Successive Replacements in a Minibinder Against a DUF5655 Protein

The target was a bacterial DUF5655 domain-containing protein.

Target sequence: MALRDAVKTPAGARLFAEGLFEFLHGSGTLERKFNRWVEIVAELPRKQTRVLTWPLVTVFGFIAQPDTHMFLKPNVTRIAAREYGFEFAYRSRSSWETYASLLEFAVTVERDLRTWERAT

Starting binder sequence: MTREEREGYEEFLEIFRDYKSGKRPVPPPDPALVFEFVDMAIEALERALREDREAERRARRRRRR

Folding the sequences together gives this model.
């Protein structure tokens, strides 16, 4: 609603679309693409301060490339990591450190599941 | 806009529209919040493609002048 105003202008729409394309299809390291994407999301006007930046930053990659990207809902993920025994490097400010930690958590769980399945 | 970019934007539109309609089998992480974000992405992609078509029309008119 308030966030949609950011893409009602040609410039805002172009910034968003180009940023998303570079994030998902661009060359370069995932870290550089992620940091650029966070900058673009941070430039979007936000009327509601309670909209979590982590869900906005991570939802599009997860829907488009679920094998590569993860969706971060901070409360759910922090509880799951704690219960799994994974040290999740969470910061509320969107950062590569947290996203990289999230991806490592996902890889760790996937690897463990494959190991357990082979053992049966 | 390059052909690859245009094709990528159209790919994203299909993905996000299919997600909203339920045709794309990705577990919804939080439907109420996510649908607002997905609507924003659809609008941005549609507008970016519209701008590309308008820019192409302007370039064709310049060649005829």
């Amino acid at each position: 609603m308030a966030l949609r105003d950011a893409v009602k202008t040609p410039a805002g729409a172009r910034l968003f679309a180009e940023g998303l394309f570079e994030f998902l299809h661009g060359s370069g390291t995932l870290e550089r693409k992620f940091n650029r994407w966070v900058e673009i999301v941070a430039e979007l006007p936000r009327k509601q301060t309670r909209v979590l930046t982590w869900p906005l930053v991570t939802v599009f990659g997860f829907i488009a490339q679920p094998d590569t990207h993860m969706f971060l809902k901070p409360n759910v993920t922090r509880i799951a990591a704690r219960e799994y025994g994974f040290e999740f490097a969470y910061r509320s400010r969107s950062s590569w450190e947290t996203y990289a930690s999230l991806l490592e958590f996902a890889v760790t769980v996937e690897r463990d599941l494959r190991t357990w399945e082979r053992a049966t | 806009m390059t052909r690859e970019e245009r094709e990528g934007y159209e790919e994203f539109l299909e993905i996000f529209r299919d997600y909203k309609s339920g045709k794309r089998p990705v577990p919804p992480p939080d439907p109420a919040l996510v649908f607002e974000f997905v609507d924003m992405a659809i609008e941005a992609l549609e507008r970016a493609l519209r701008e590309d078509r308008e820019a192409e029309r302007r370039a064709r008119r310049r060649r005829r002048r």

Binding was never measured, and all structures and effects described here came from computational prediction.

The first design changed Met40 to Ile and Glu43 to Met in the binder's second helix. Met40 had rested against target Leu3, Arg4, Val7, Phe16 and Phe60, and Glu43 against Val7. The design came out behind in the prediction, so the starting sequence remained the template for further replacements. The shorter Ile40 missed both target phenylalanines, while Met43 lay along target Arg4, Val7 and Lys8. Neither replacement could be blamed separately.

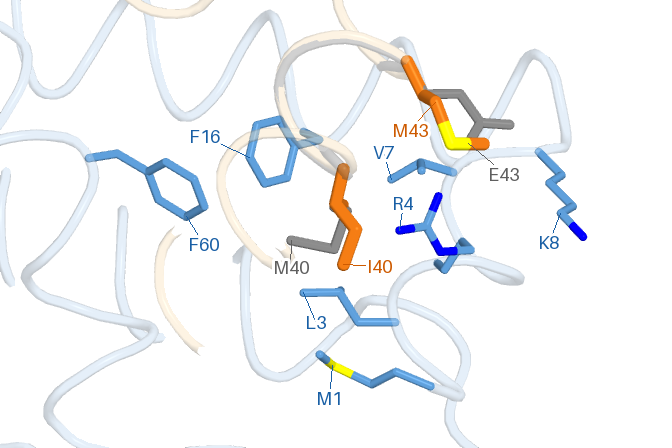
Met40 to Ile and Glu43 to Met near target Leu3, Arg4 and Val7, with old side chains gray, new ones orange and target residues blue. The close-ups each come from a single predicted structure, whose polar contacts are dashed; a bond that most other predictions lack is treated as absent in the text.

The second design combined Glu4 to Asp, Phe16 to Leu, Pro29 to Gln and Ala44 to Ile. Binder Phe16 had packed against target Leu20, Phe60 and Ile63, and Ala44 against target Val7, Ala13 and Phe16. Predicted affinity decreased. Ile44 kept the same partners, but Leu16 only grazed Ile63, suggesting that it was too small to cover this hydrophobic patch.

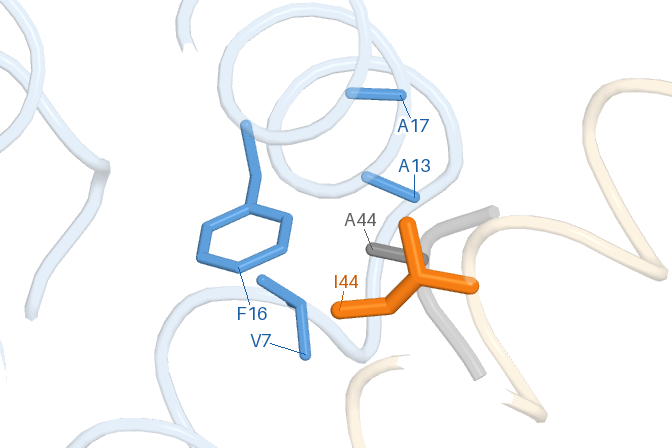
Ala44 to Ile beside target Val7, Ala13, Phe16 and Ala17.

Next came Glu5 to Gln and Met40 to Gln. Glu5, in the first helix, had touched target Phe21 close to the negatively charged Glu22, and Met40 had extended from target Leu3 to Phe60. This design came out ahead in the prediction and became the template. Gln5 kept its contact without the like charge, and Gln40 hydrogen-bonded to the backbone of target Leu3. Either effect could have contributed.

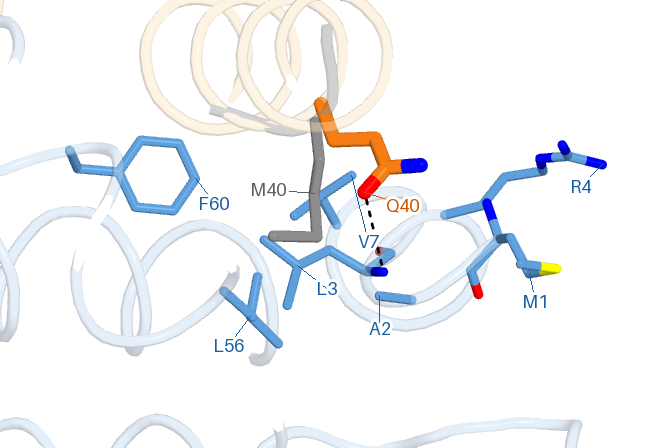
Met40 to Gln near target Leu3, Arg4, Val7 and Phe60.

The fourth design introduced Tyr9 to Leu, Gln40 to Ile and Arg47 to Ile. The old residues had hydrogen-bonded to the target backbone at Glu18, Leu3 and Val7, respectively. A large decrease in predicted affinity followed. The aliphatic side chains still packed against the target but could not form these bonds, whose combined loss may have been costly.

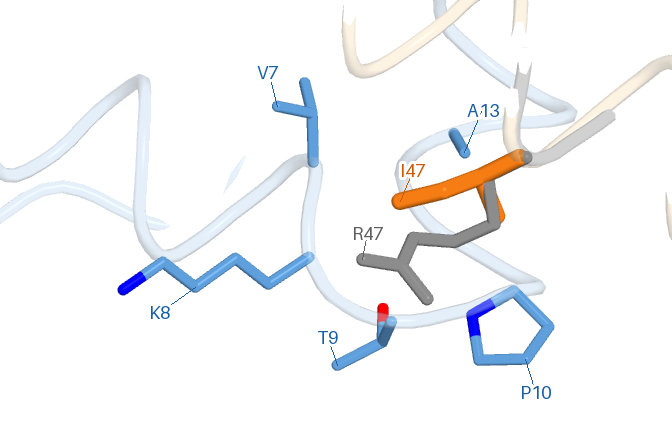
Arg47 to Ile beside target Val7, Lys8, Thr9, Pro10 and Ala13.

Glu4 to Arg, Gln5 to Val and Phe37 to Leu were then applied to the same template. Glu4 and Gln5 had bordered target Phe21, while Phe37 had covered target Pro55, Leu56, Val59 and Phe60. The design came out far behind in the prediction. The binder adopted a different pose, with Val5 against target Ile63 and no stable partner for Arg4 or Leu37. The contacts did not reveal what caused the shift.

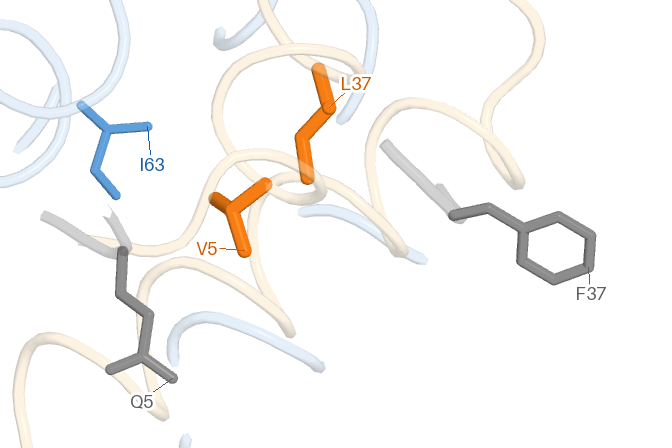
Phe37 to Leu and Gln5 to Val with target Ile63, the old binder superposed on the new pose.

The sixth design carried Val34 to Ala, Phe37 to Leu and Gln40 to Ile. Val34 had touched target Val59, Phe37 the patch from Pro55 to Phe60, and Gln40 target Leu3 and Arg4. Predicted affinity increased, making this the template. Ala34 scarcely reached Val59, but Leu37 retained the phenylalanine's partners and Ile40 added Val7. Binder Val26 and Pro27, in the loop, gained target Ile63 and Phe62, respectively. The smaller side chains may have let the binder settle more closely.

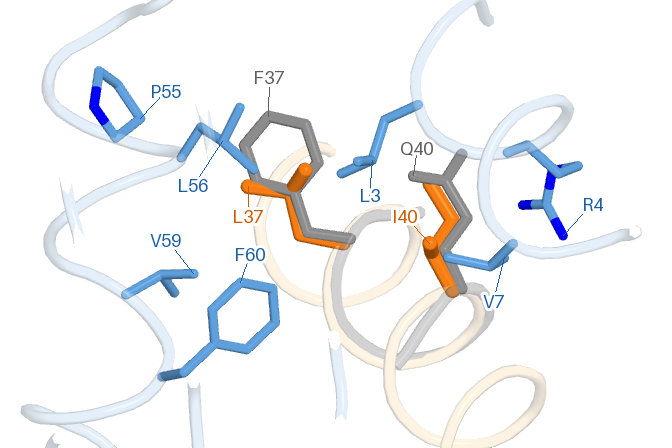
Phe37 to Leu and Gln40 to Ile among target Leu3, Arg4, Val7, Pro55, Leu56, Val59 and Phe60.

The seventh design changed Glu11 to Ser, Phe16 to Asn, Val26 to Leu and Ala44 to Tyr. Glu11 had hydrogen-bonded to target His25, and the others had occupied hydrophobic surfaces, with Ala44 against target Val7, Ala13 and Phe16. Predicted affinity decreased sharply, and the binder could not be placed reliably. A polar residue at 16 and a bulky ring at 44 were both plausible causes.

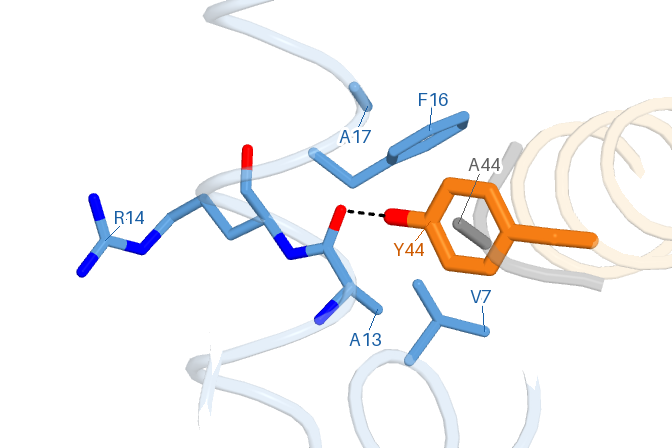
Ala44 to Tyr near target Val7, Ala13, Phe16 and Ala17.

Leu37 to Phe, Ile40 to Phe and Arg53 to Glu followed. Leu37 had covered the patch around target Val59, Ile40 had met target Leu3, Arg4 and Val7, and Arg53 had lacked a lasting partner. The design came out behind in the prediction. Phe37 reached target Leu3 and Phe40 reached target Phe16 and Leu44, but the recently gained loop contacts disappeared. Bulk on this helix may have displaced the loop.

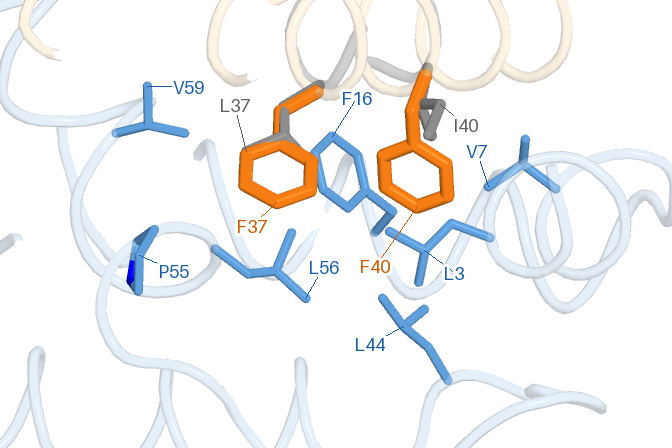
Leu37 to Phe and Ile40 to Phe near target Leu3, Val7, Phe16, Leu44 and Val59.

The ninth design made the replacements Glu11 to Gln, Arg24 to Gln and Glu43 to Asp. Glu11 had bonded to target His25, Arg24 to the backbone of target Ile63 and Ala64, and Glu43 had formed a salt bridge with target Arg4. Predicted affinity decreased. Gln11 preserved its bond, but Gln24 held only Ile63 and Asp43 lost steady contact, probably because both had less reach.

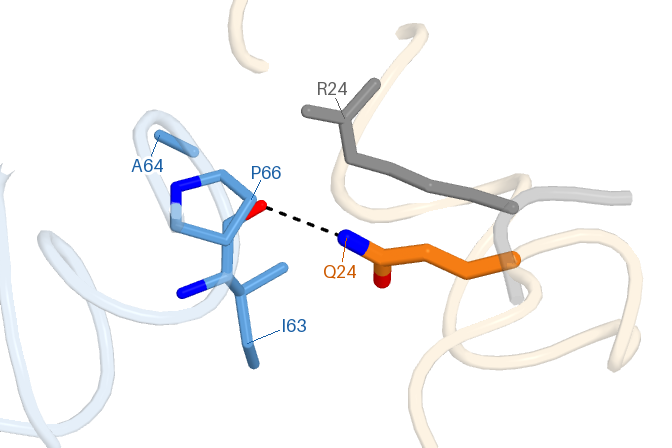
Arg24 to Gln beside target Ile63, Ala64 and Pro66.

Ala41 to Leu was then paired with Arg47 to Ile. Ala41 had faced target Phe16 and Phe60, and Arg47 had bonded to the backbone of target Val7 and Lys8. Predicted affinity was essentially unchanged, and the template was retained. Leu41 added target Leu20, though binder Phe16 lost it. Ile47 packed against target Lys8 and Ala13 without hydrogen bonds, suggesting that those bonds were dispensable here.

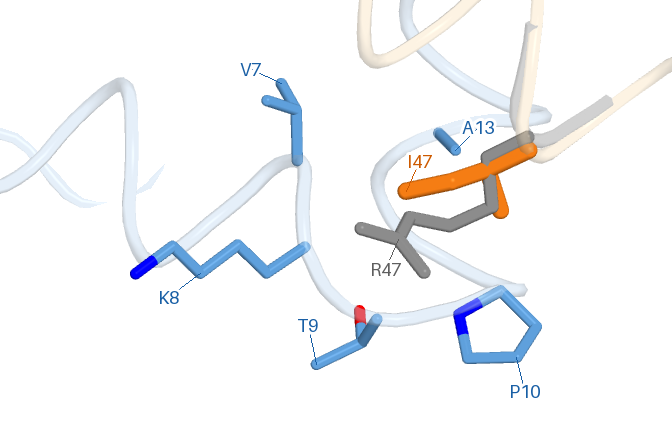
Arg47 to Ile next to target Val7, Lys8 and Ala13.

The eleventh design combined Phe12 to Ile, Leu37 to Phe, Glu43 to Met and Glu51 to Arg. Phe12 had spanned target Leu20, Phe21, Leu24 and His25, Leu37 had lain against target Val59, Glu43 had paired with target Arg4, and Glu51 had touched target Pro10. It came out behind in the prediction. Ile12 lost Leu20, Met43 lost the salt bridge, and Arg51 put a positive charge near target Arg14. Any of these, or the larger Phe37, could have been responsible.

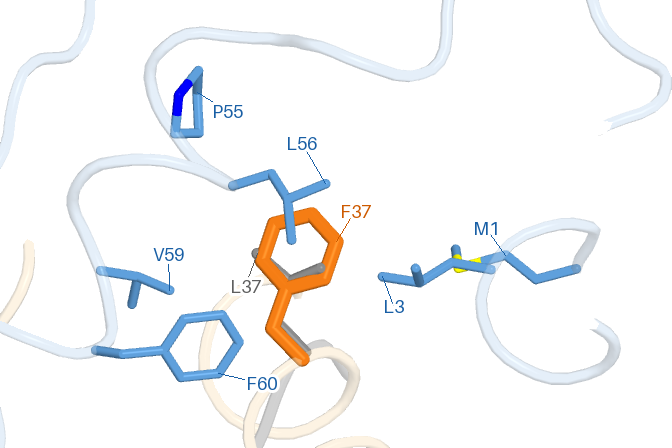
Leu37 to Phe among target Leu3, Pro55, Leu56, Val59 and Phe60.

Tyr9 to Leu, Pro27 to Ile, Glu43 to Met and Glu51 to Asp came next. Tyr9 had engaged target Ala17, Glu18 and Phe21, and the others had met target Phe62, Arg4 and Pro10, respectively. The design came out about level in the prediction and was not adopted. Leu9 kept only Ala17 and the salt bridge at 43 vanished, but binder Pro28 gained target Phe62 and Phe71, perhaps compensating.

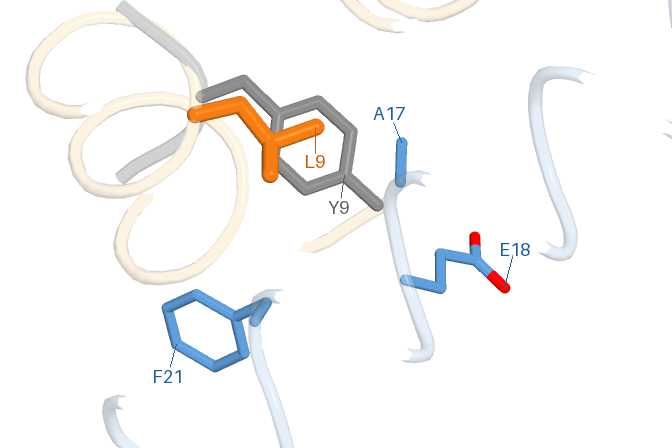
Tyr9 to Leu beside target Ala17, Glu18 and Phe21.

The thirteenth design changed Gly8 to Leu and Leu33 to Phe. Gly8 had only brushed target Phe21 and His25, and Leu33 had rested on target Pro55. Predicted affinity decreased greatly. Phe33 kept Pro55, and Leu8 packed against Phe21 and His25, but binder Glu11 lost His25 and Phe12 lost target Leu20. A side chain at 8 may have wedged the first helix away from the target.

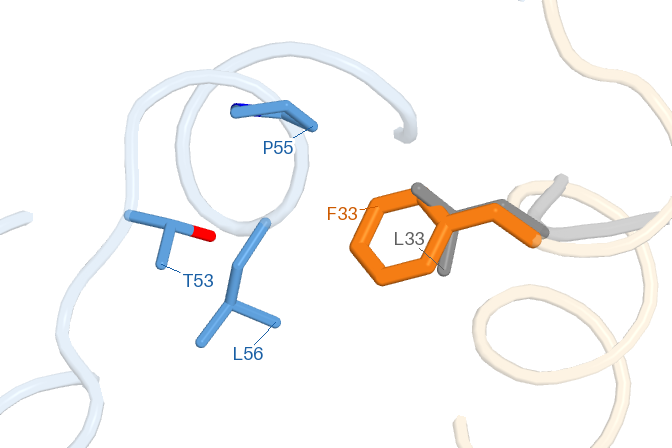
Leu33 to Phe near target Thr53, Pro55 and Leu56.

In the fourteenth design, the replacements were Ile15 to Met, Asp39 to Tyr and Ala44 to Phe. Ile15 had packed against target Ile63 and Ala64, Asp39 had grazed target Arg4, and Ala44 had faced target Val7, Ala13 and Phe16. The design came out far behind in the prediction, with no trustworthy placement. Every design that enlarged residue 44 had fallen behind, pointing to limited room there, although that change was never made alone.

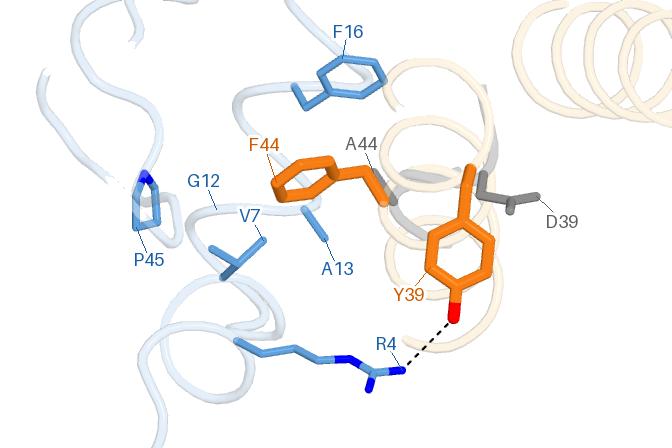
Ala44 to Phe and Asp39 to Tyr near target Arg4, Val7, Ala13 and Phe16.

Phe16 to Trp, Arg24 to Tyr and Pro27 to Lys were tested next. Binder Phe16 had contacted target Leu20, Phe60 and Ile63, Arg24 the backbone of Ile63 and Ala64, and Pro27 target Phe62. Predicted affinity decreased. Trp16 exchanged Leu20 for Ala64, Tyr24 bonded only to Ile63, and Lys27 hardly met Phe62. The aromatic replacements apparently fitted less well than the residues they displaced.

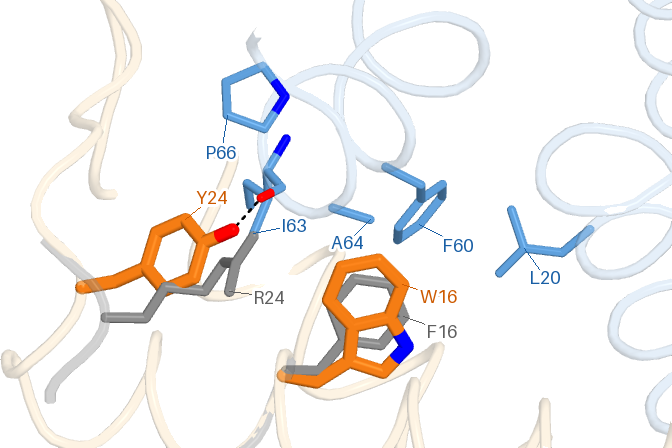
Phe16 to Trp and Arg24 to Tyr near target Leu20, Phe60, Ile63 and Ala64.

The sixteenth design introduced Glu4 to Arg, Pro27 to Phe, Phe35 to Gly and Arg47 to Ile. Glu4 had skimmed target Phe21, Pro27 had touched target Phe62, Phe35 had made no persistent contact, and Arg47 had bonded to the backbone of target Val7 and Lys8. It came out ahead in the prediction and became the template. Binder Arg4 packed against Phe21, and Ile47 against Lys8 and Ala13. Phe27 made little contact, but neighboring Pro28 gained target Phe62 and Ile63. Improved packing was a possible reason, though no single replacement could be credited.

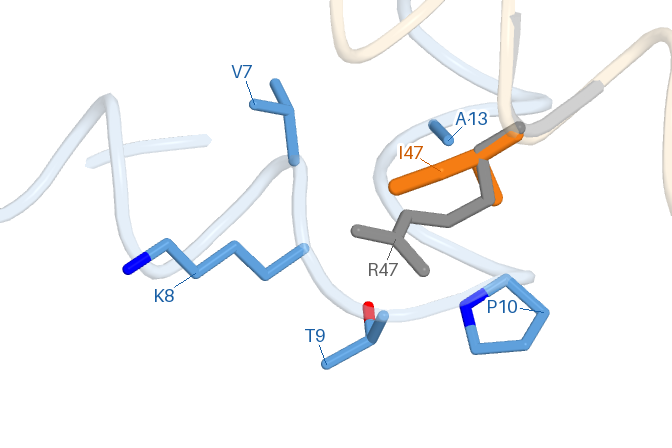
Arg47 to Ile alongside target Val7, Lys8, Pro10 and Ala13.

This design was the best overall, coming out far ahead of the starting binder in the prediction, with a confidently modelled interface. It carried Glu4 to Arg, Glu5 to Gln, Pro27 to Phe, Val34 to Ala, Phe35 to Gly, Phe37 to Leu, Met40 to Ile and Arg47 to Ile.

Final binder sequence: MTRRQREGYEEFLEIFRDYKSGKRPVFPPDPALAGELVDIAIEALEIALREDREAERRARRRRRR

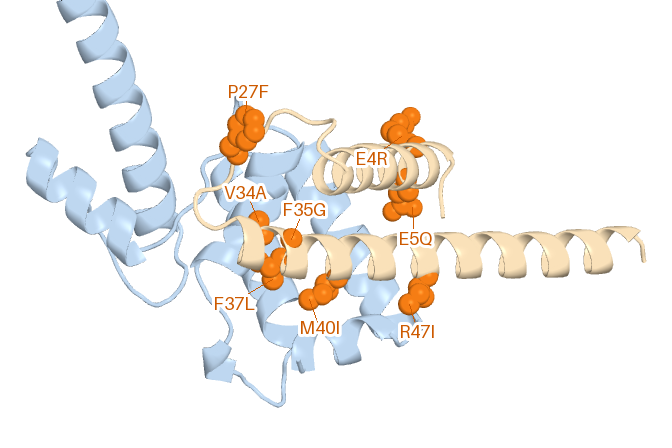
The final complex, with the target pale blue, the binder pale orange and side chains differing from the start as orange spheres.

Taken together, the predictions favored a close hydrophobic fit over added bulk, although the grouped replacements left individual preferences tentative. On the first helix, binder Phe12 and Phe16 covered the surface formed by target Leu20, Phe21, Leu24, Phe60 and Ile63, with Ile15 alongside and a neutral Gln5 near target Glu22. In the loop, the long Arg24 bonded to the target backbone at Ile63 and Ala64, nonpolar Val26, Pro28 and Pro29 lay along target Phe62, Ile63 and Phe71, and Asp30 paired with target Lys73. On the second helix, the favored arrangement placed medium aliphatic residues at 37 and 40, against the target's Val59 and Leu3 patches, and a small alanine at 44, while 47 accepted arginine or isoleucine. The predictions argued against enlarging residue 44, enlarging 8 and 33 together, returning to an aromatic ring at 37, replacing Phe12, Phe16 or Arg24, and placing a positive charge near target Arg14.